# Reshaping a minibinder against the Doc toxin

The target is a protein from Cyanophyceae annotated as death on curing protein, or Doc toxin. The site spans two of its helices, where hydrophobic side chains lie among polar and acidic ones, and continues onto neighbouring strands.

Target sequence: MSQVSWLESALSDIQRHIETLQKSAPDAVDEFAEVIIHAGNSLETFPKRYPVVRQNSVIRKMPVPFGKYGYCLYYVVSDDDVLILQVMHGRESSPY

Starting binder, 63 residues: MSEFEERIEEMKEVFKKNGMSEKTIELFVKSIRKNPSGLSEEEAEEYLKKPKIKELIKKAQNQ

Computed backbone of the complex, before any changes:
Amino acid sequence: MSQVSWLESALSDIQRHIETLQKSAPDAVDEFAEVIIHAGNSLETFPKRYPVVRQNSVIRKMPVPFGKYGYCLYYVVSDDDVLILQVMHGRESSPY
Amino acid sequence: MSEFEERIEEMKEVFKKNGMSEKTIELFVKSIRKNPSGLSEEEAEEYLKKPKIKELIKKAQNQ
Repeated sequence: MSQVSWLESALSDIQRHIETLQKSAPDAVDEFAEVIIHAGNSLETFPKRYPVVRQNSVIRKMPVPFGKYGYCLYYVVSDDDVLILQVMHGRESSPY
Repeated sequence: MSEFEERIEEMKEVFKKNGMSEKTIELFVKSIRKNPSGLSEEEAEEYLKKPKIKELIKKAQNQ
């Protein structure tokens, strides 16, 4: 079972998305937070099930269904560690 | 109070301000505390350069 950690950039992304949701869909704030944290925690098992973003990258991309466009977790796996780097909305440009 | 715990308290206030319920806040914080991260972007960049990560790239190229 892998240890999942959230990088500061990922936490900052989550805050940014919650601030956006509060303005456009305030009733979705709780569900968003729960869906995101459960998605990240799910990487404790079989963390390599999602593909790398491109050939020669170690950065993996996990799609998270939520709303019309969804979100993506960008993360790396090394031995028993999973490090979540970014949480991006489906309409945002990929950071990797 | 540690820098990590200060960050956690700051985050909880942002979540409260934006309408997140206390139950959801505690669920989220519990998960973050499970494996505290102190890594900055610079530290994560160094982590990504570790020999094991370079080895994973080589394996991906051979597939």

Every structure and every effect on binding described here is computed, not measured.

The binder has four helices. The first two and their connecting loop cover target L11, I14, I18, A33 and I37, with polar contacts to target E8, D30 and E44 around the edge. The third and fourth reach target L83 and V58. Each trial makes several substitutions in the running best, which is initially the starting binder.

## Trial 1: M11F and L27R

As a result of M11F and L27R, much predicted affinity is lost, and neither is kept.

In helix 1, phenylalanine rests on target L11 as methionine did. In helix 2, arginine turns a glancing contact with target E34 into a salt bridge. However, binder R7 loses its hydrogen bond to target Q15, and binder F28 leaves target A33. The rigid ring may fit less easily than methionine and disturb its neighbours.

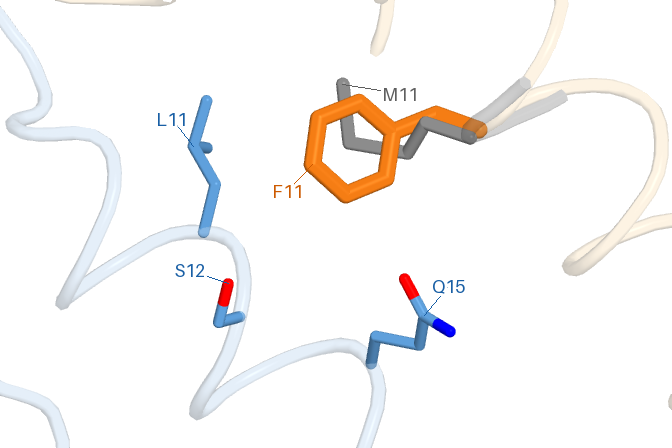
M11F beside target L11, S12 and Q15, with the old side chain gray, the new one orange and target residues blue. Throughout, dashed lines are the polar contacts of just the one model drawn; only those that persist from model to model count as bonds in the text.

## Trial 2: M20F, F28R and Y47D

M20F, F28R and Y47D are predicted to weaken binding greatly, so the running best stands.

Binder M20, in the first loop, lay against target I18, V29 and A33. Binder F28 in helix 2 covered target I14, A33 and I37, and binder Y47 in helix 3 met target L83. The variant cannot be placed reliably, but putting charges against these hydrophobic surfaces is a plausible cost.

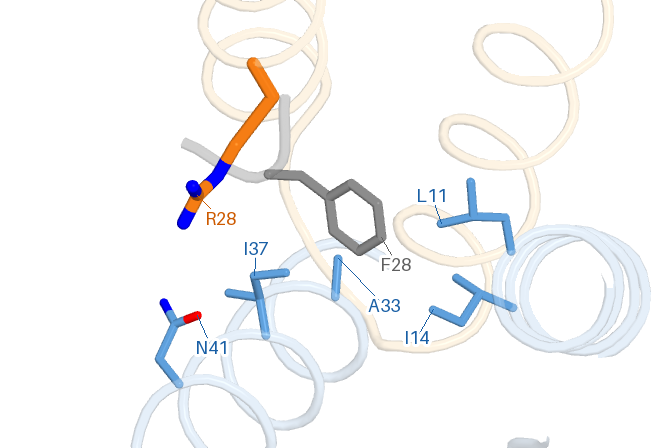
F28R laid onto the earlier pose, near target L11, I14, A33 and I37.

## Trial 3: F15I, T24Q and I57L

The likely effect of F15I, T24Q and I57L is much weaker modelled binding, and they are dropped.

Binder F15 in helix 1 pressed on target Q15 and I18, while binder T24 in helix 2 hydrogen-bonded to target E34. Binder I57 in helix 4 had no regular partner. No dependable pose emerges, so it is only an inference that isoleucine cannot fill the ring's space.

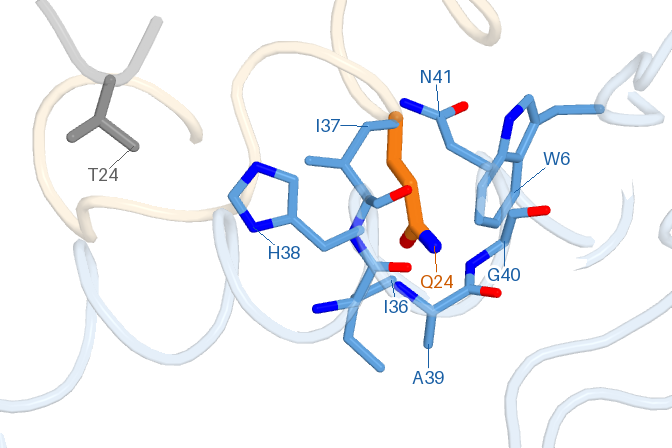
T24Q laid onto the earlier pose, with target W6, I37 and N41.

## Trial 4: F15D, I57V and Q61F

Incorporating F15D, I57V and Q61F is expected to reduce affinity sharply, and the starting binder remains the running best.

Of the three original residues, only F15 steadily touched the target; the others sit in helix 4. The variant's placement is uncertain. Aspartate beside target I18 would remove hydrophobic surface and bring a charge that is costly to bury.

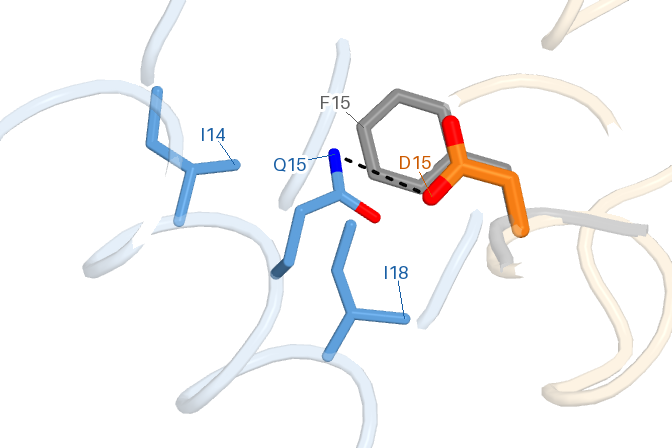
F15D with target I14, Q15 and I18.

## Trial 5: T24L, N35G and L48F

What T24L, N35G and L48F produce is tighter predicted binding, and all three are carried forward.

Binder L24 gives up threonine's hydrogen bond to target E34 but adds packing against target A33. Binder F48 in helix 3 reaches target D81 and L83, where leucine made no lasting contact. Glycine removes the hydrogen bonds of binder N35 to target V4 and S5, yet its loop neighbours P36 and S37 now settle on target S5 and W6. Added hydrophobic contact and a more pliable loop may both contribute.

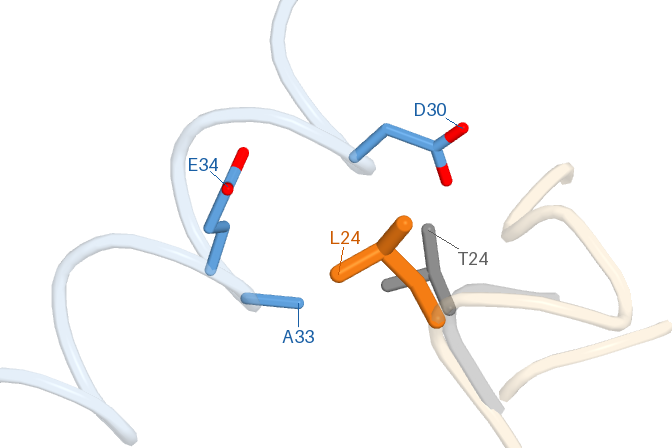
T24L with target D30, A33 and E34.

## Trial 6: L24F, K34V and K50E

As a result of L24F, K34V and K50E, computed affinity falls steeply, and the set is discarded.

Two salt bridges become impossible: binder K34 in helix 2 with target E44, and binder loop residue K50 with target D79. Glutamate could repel that aspartate, and phenylalanine may be too bulky at position 24. Without a trustworthy pose, these remain conjectures.

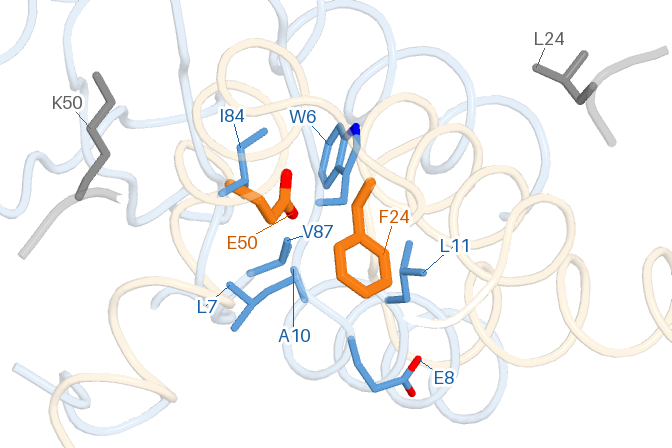
L24F and K50E laid onto the earlier pose, with target W6, L7, E8 and L11.

## Trial 7: R7H, K50H and I53M

R7H, K50H and I53M are predicted to weaken binding and are not retained.

Binder R7 in helix 1 paired with target E8 and hydrogen-bonded to target Q15. Histidine, shorter and mostly neutral, does neither, and at position 50 it also forfeits the bridge to target D79. Binder M53 in helix 4 gains contact with target D81 and a backbone hydrogen bond to target S78, apparently too little to compensate.

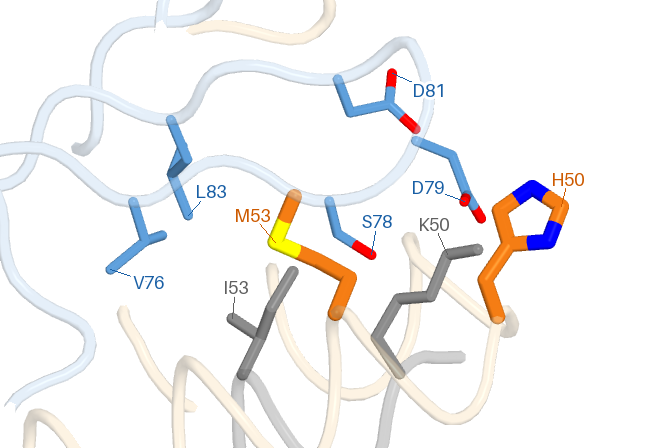
I53M and K50H with target S78, D79 and D81.

## Trial 8: V14N, F15S and F48P

The likely effect of V14N, F15S and F48P is that predicted binding gets weaker, leaving the running best unchanged.

Both new helix 1 side chains hydrogen-bond to target Q15, and asparagine also reaches target E19. But binder position 15 no longer covers target I14 and I18, and position 48 releases target D81 and L83. Hydrogen bonds that compete with water probably repay little of the packing lost with two rings.

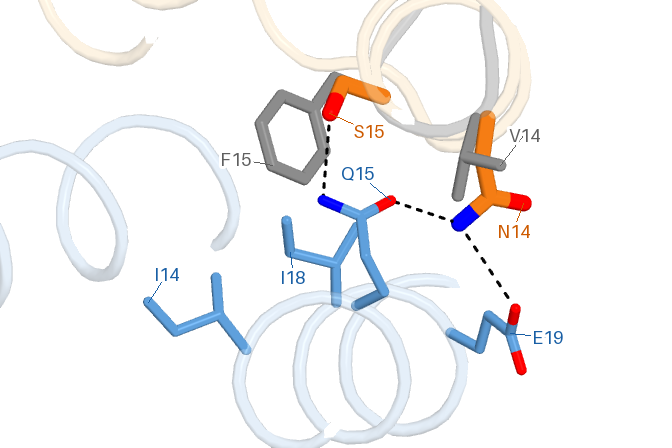
F15S and V14N with target I14, Q15, I18 and E19.

## Trial 9: V14F and K50L

Incorporating V14F and K50L is expected to boost affinity, and the pair joins the running best.

Valine touched only target Q15, whereas phenylalanine extends across target Q15, I18 and E19. Binder L50 loses lysine's bridge to target D79 and merely grazes target V76, S78 and L83. The ring's wider coverage is the more evident explanation, although the two substitutions are not tested separately.

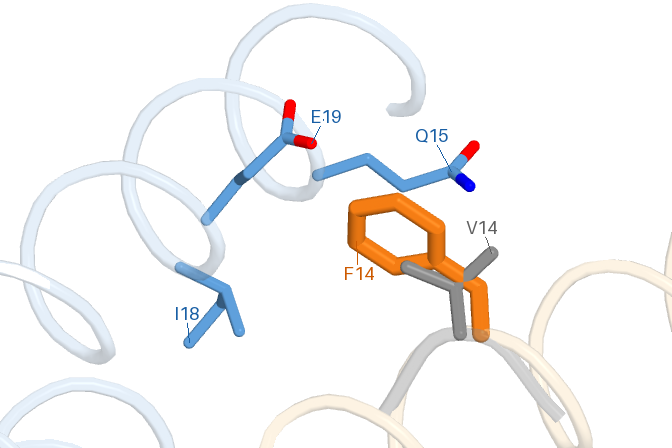
V14F with target Q15, I18 and E19.

## Trial 10: N18R and G38R

What N18R and G38R produce is far weaker modelled binding, so neither stays.

The binder adopts a different pose. Its position 18, in helix 1, leaves target I18 and Q22 for a salt bridge with target D30. In the loop after helix 2, binder G38 had shared a backbone hydrogen bond with target W6, which arginine loses. Glycine permits backbone angles that other residues resist, and this bond may depend on them.

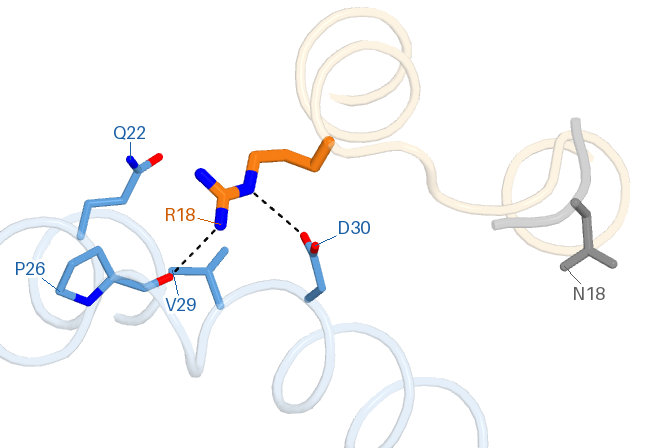
N18R near target Q22, V29 and D30, with the old binder laid onto the new pose.

## Trial 11: M11F and K59E

As a result of M11F and K59E, a large share of predicted affinity is lost, and both are rejected.

Binder F11 touches target Q15 as well as L11, but binder F15 comes away from target I14 and Q15, and binder M20 from target I18. Binder E59 in helix 4 only brushes target R54. As in trial 1, a ring at position 11 accompanies losses nearby, suggesting crowding.

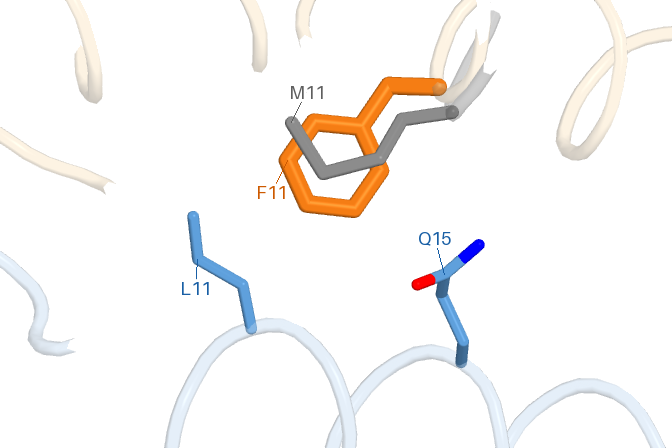
M11F with target L11 and Q15.

## Trial 12: L27R and S31Q

L27R and S31Q are predicted to leave binding about unchanged, and the running best stays as it is.

In helix 2, position 27 trades packing on target I37 for a salt bridge with target E34. Position 31 trades a hydrogen bond to target N41 for packing against target W6 and N41. The gains and losses may roughly cancel.

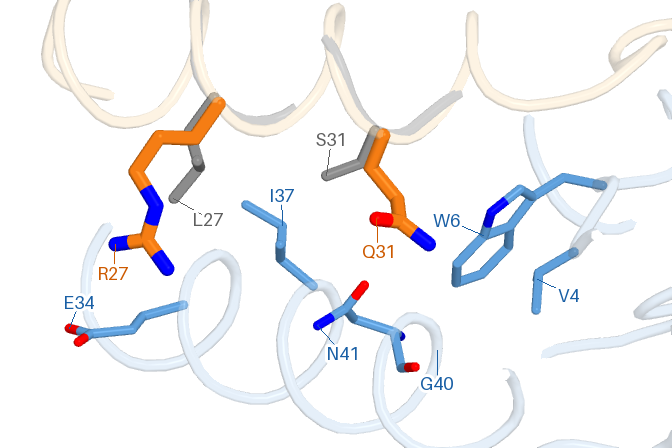
S31Q and L27R with target W6, E34, I37 and N41.

## Trial 13: S21N, G38N and A60V

The likely effect of S21N, G38N and A60V is much weaker computed binding, and none is kept.

In the first loop, binder N21 retains a backbone hydrogen bond to target D30 but lacks the one made by serine's hydroxyl. Binder N38 loses the backbone link to target W6. Binder V60 in helix 4 gains packing on target Y96, which seems a poor exchange for two closely fitted hydrogen bonds.

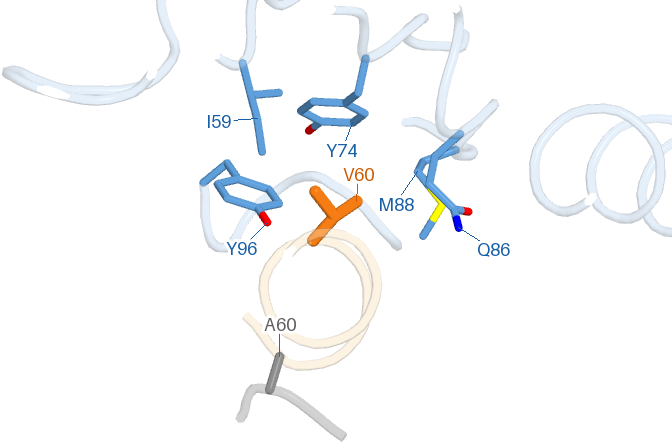
A60V near target I59, M88 and Y96, with the old binder laid onto the new pose.

## Trial 14: E10S, F14N and L50R

Incorporating E10S, F14N and L50R is expected to reduce affinity, so they are set aside.

Binder N14 hydrogen-bonds to target E19 but no longer covers target I18. Binder R50 restores a salt bridge to target D79, while binder E10 in helix 1 had hardly any contact to lose. Polar gains again appear not to replace an aromatic surface.

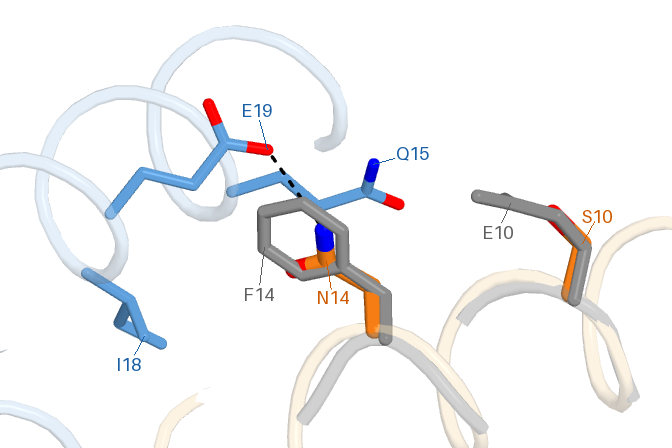
F14N and E10S with target Q15, I18 and E19.

## Trial 15: F14V, S31E and S37G

What F14V, S31E and S37G produce is far weaker predicted binding, and the running best holds.

Valine at position 14 again reaches only target Q15. Binder G37 loses serine's packing on target W6 and its hydrogen bond to that residue's backbone. Binder E31 keeps a hydrogen bond to target N41 and adds packing, so the contacts point more toward positions 14 and 37.

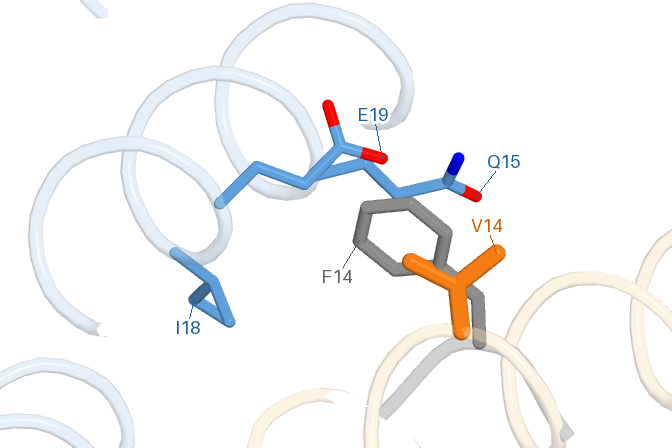
F14V with target Q15, I18 and E19.

## Trial 16: S21A, L24E and F48M

As a result of S21A, L24E and F48M, modelled affinity drops greatly, and all three are discarded.

The variant finds no convincing pose, so only the old contacts offer clues. Alanine lacks the hydroxyl that bound target D30, and glutamate would put negative charge beside target D30 and E34. Methionine replaces the ring that lay on target D81 and L83. Any of these could contribute.

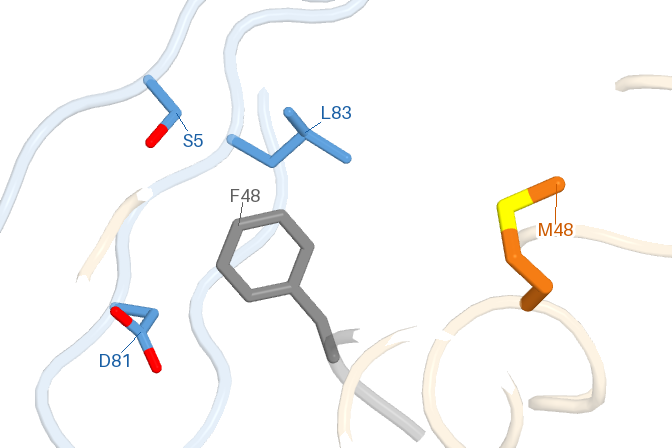
F48M laid onto the earlier pose, with target S5, D81 and L83.

## Trial 17: R7H, G38H and I57D

R7H, G38H and I57D are predicted to weaken binding severely and are not carried forward.

Binder I57 had come to rest on target Y96. Aspartate keeps that contact and adds a salt bridge to target R54 and a hydrogen bond to target S57. The histidines, however, lose the salt bridge to target E8 and the backbone bond to target W6, which probably matter more.

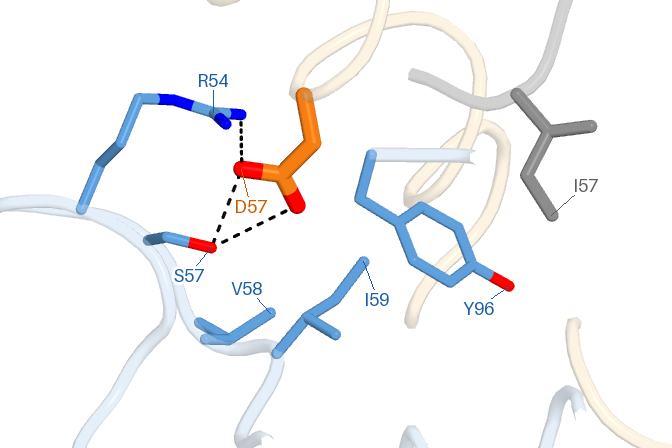
I57D near target R54, S57, I59 and Y96, with the old binder laid onto the new pose.

## Trial 18: K34Y, G38Y and I53Y

The likely effect of K34Y, G38Y and I53Y is far weaker predicted binding, and none is adopted.

The tyrosines respectively lose the salt bridge to target E44, the backbone bond to target W6 and the packing on target L85. The pose shifts, and binder S37 also loses its hydrogen bond to target W6. A bulky residue at position 38 may distort the loop, though the other two could share the blame.

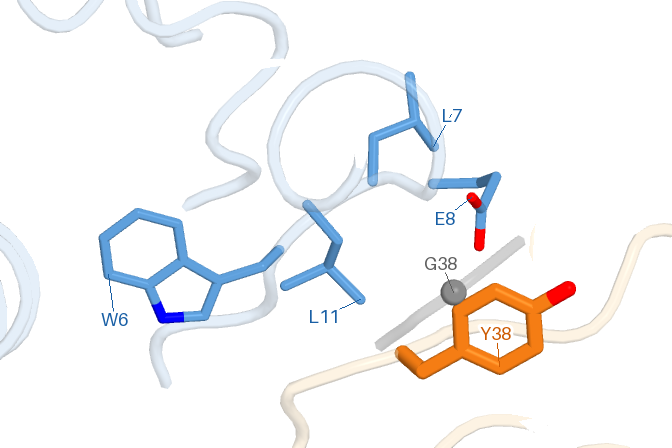
G38Y with target W6, L7, E8 and L11.

## Trial 19: F28L, S31Q and Y47R

Incorporating F28L, S31Q and Y47R is expected to boost affinity, making this variant the running best.

Binder L28 keeps contact with target I37 but releases target L11 and I14. Binder Q31 hydrogen-bonds to target W6 and lies against target W6, I37 and G40. Position 47 has no stable target contact before or after. Nearby, binder K34 gains a hydrogen bond to target N41, and binder G35 pairs with the backbone of target V4.

S31Q brought no predicted gain alongside L27R, so context seems to matter. The smaller leucine may let helix 2 and its following loop settle closer, but no variant isolates that effect.

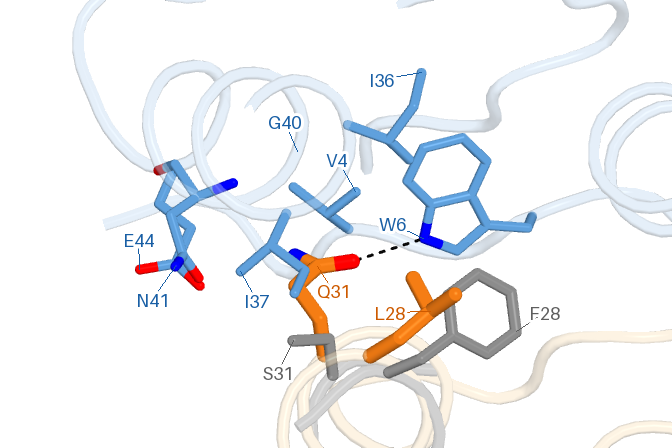
S31Q and F28L with target W6, I37, G40 and N41.

## The resulting design

The design from trial 19 is the overall best, with much stronger predicted binding than the starting binder. It carries V14F, T24L, F28L, S31Q, N35G, Y47R, L48F and K50L.

Final sequence: MSEFEERIEEMKEFFKKNGMSEKLIELLVKQIRKGPSGLSEEEAEERFKLPKIKELIKKAQNQ

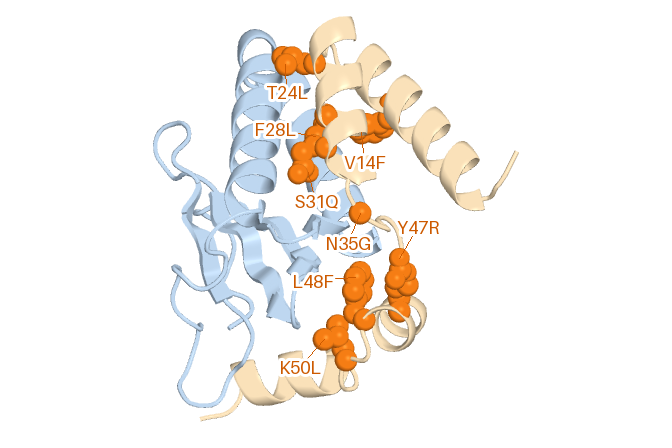
The whole final complex, with the target pale blue, the binder pale orange and side chains that differ from the start as orange spheres.

## What this target wants from a binder

Because substitutions came in groups, preferences at single positions are inferences. The predictions favor hydrophobic cover over the target's helices: phenylalanines at binder positions 14 and 15 around target Q15 and I18, flexible methionines at 11 and 20, and leucines at 24 and 28 against target A33 and I37. Binder F48 extends this cover to target L83.

Around that core, they favor specific polar partners: binder R7 for target E8, binder S21 for target D30 and binder K34 for target E44. Glutamine at binder position 31 suits target W6 in the final setting. The binder loop that follows the target's first strand is favored with glycine at 35 and 38 and serine at 37, all hydrogen-bonding to the target backbone.

The predictions argue against replacing binder G38, since every variant that does so fares far worse. They also disfavor phenylalanine at binder position 11, smaller or polar residues at 14 and 15, glutamate at 24 and arginine at 28. New salt bridges alone are a poor guide: several appear without any predicted gain when packing or backbone hydrogen bonds are lost alongside them.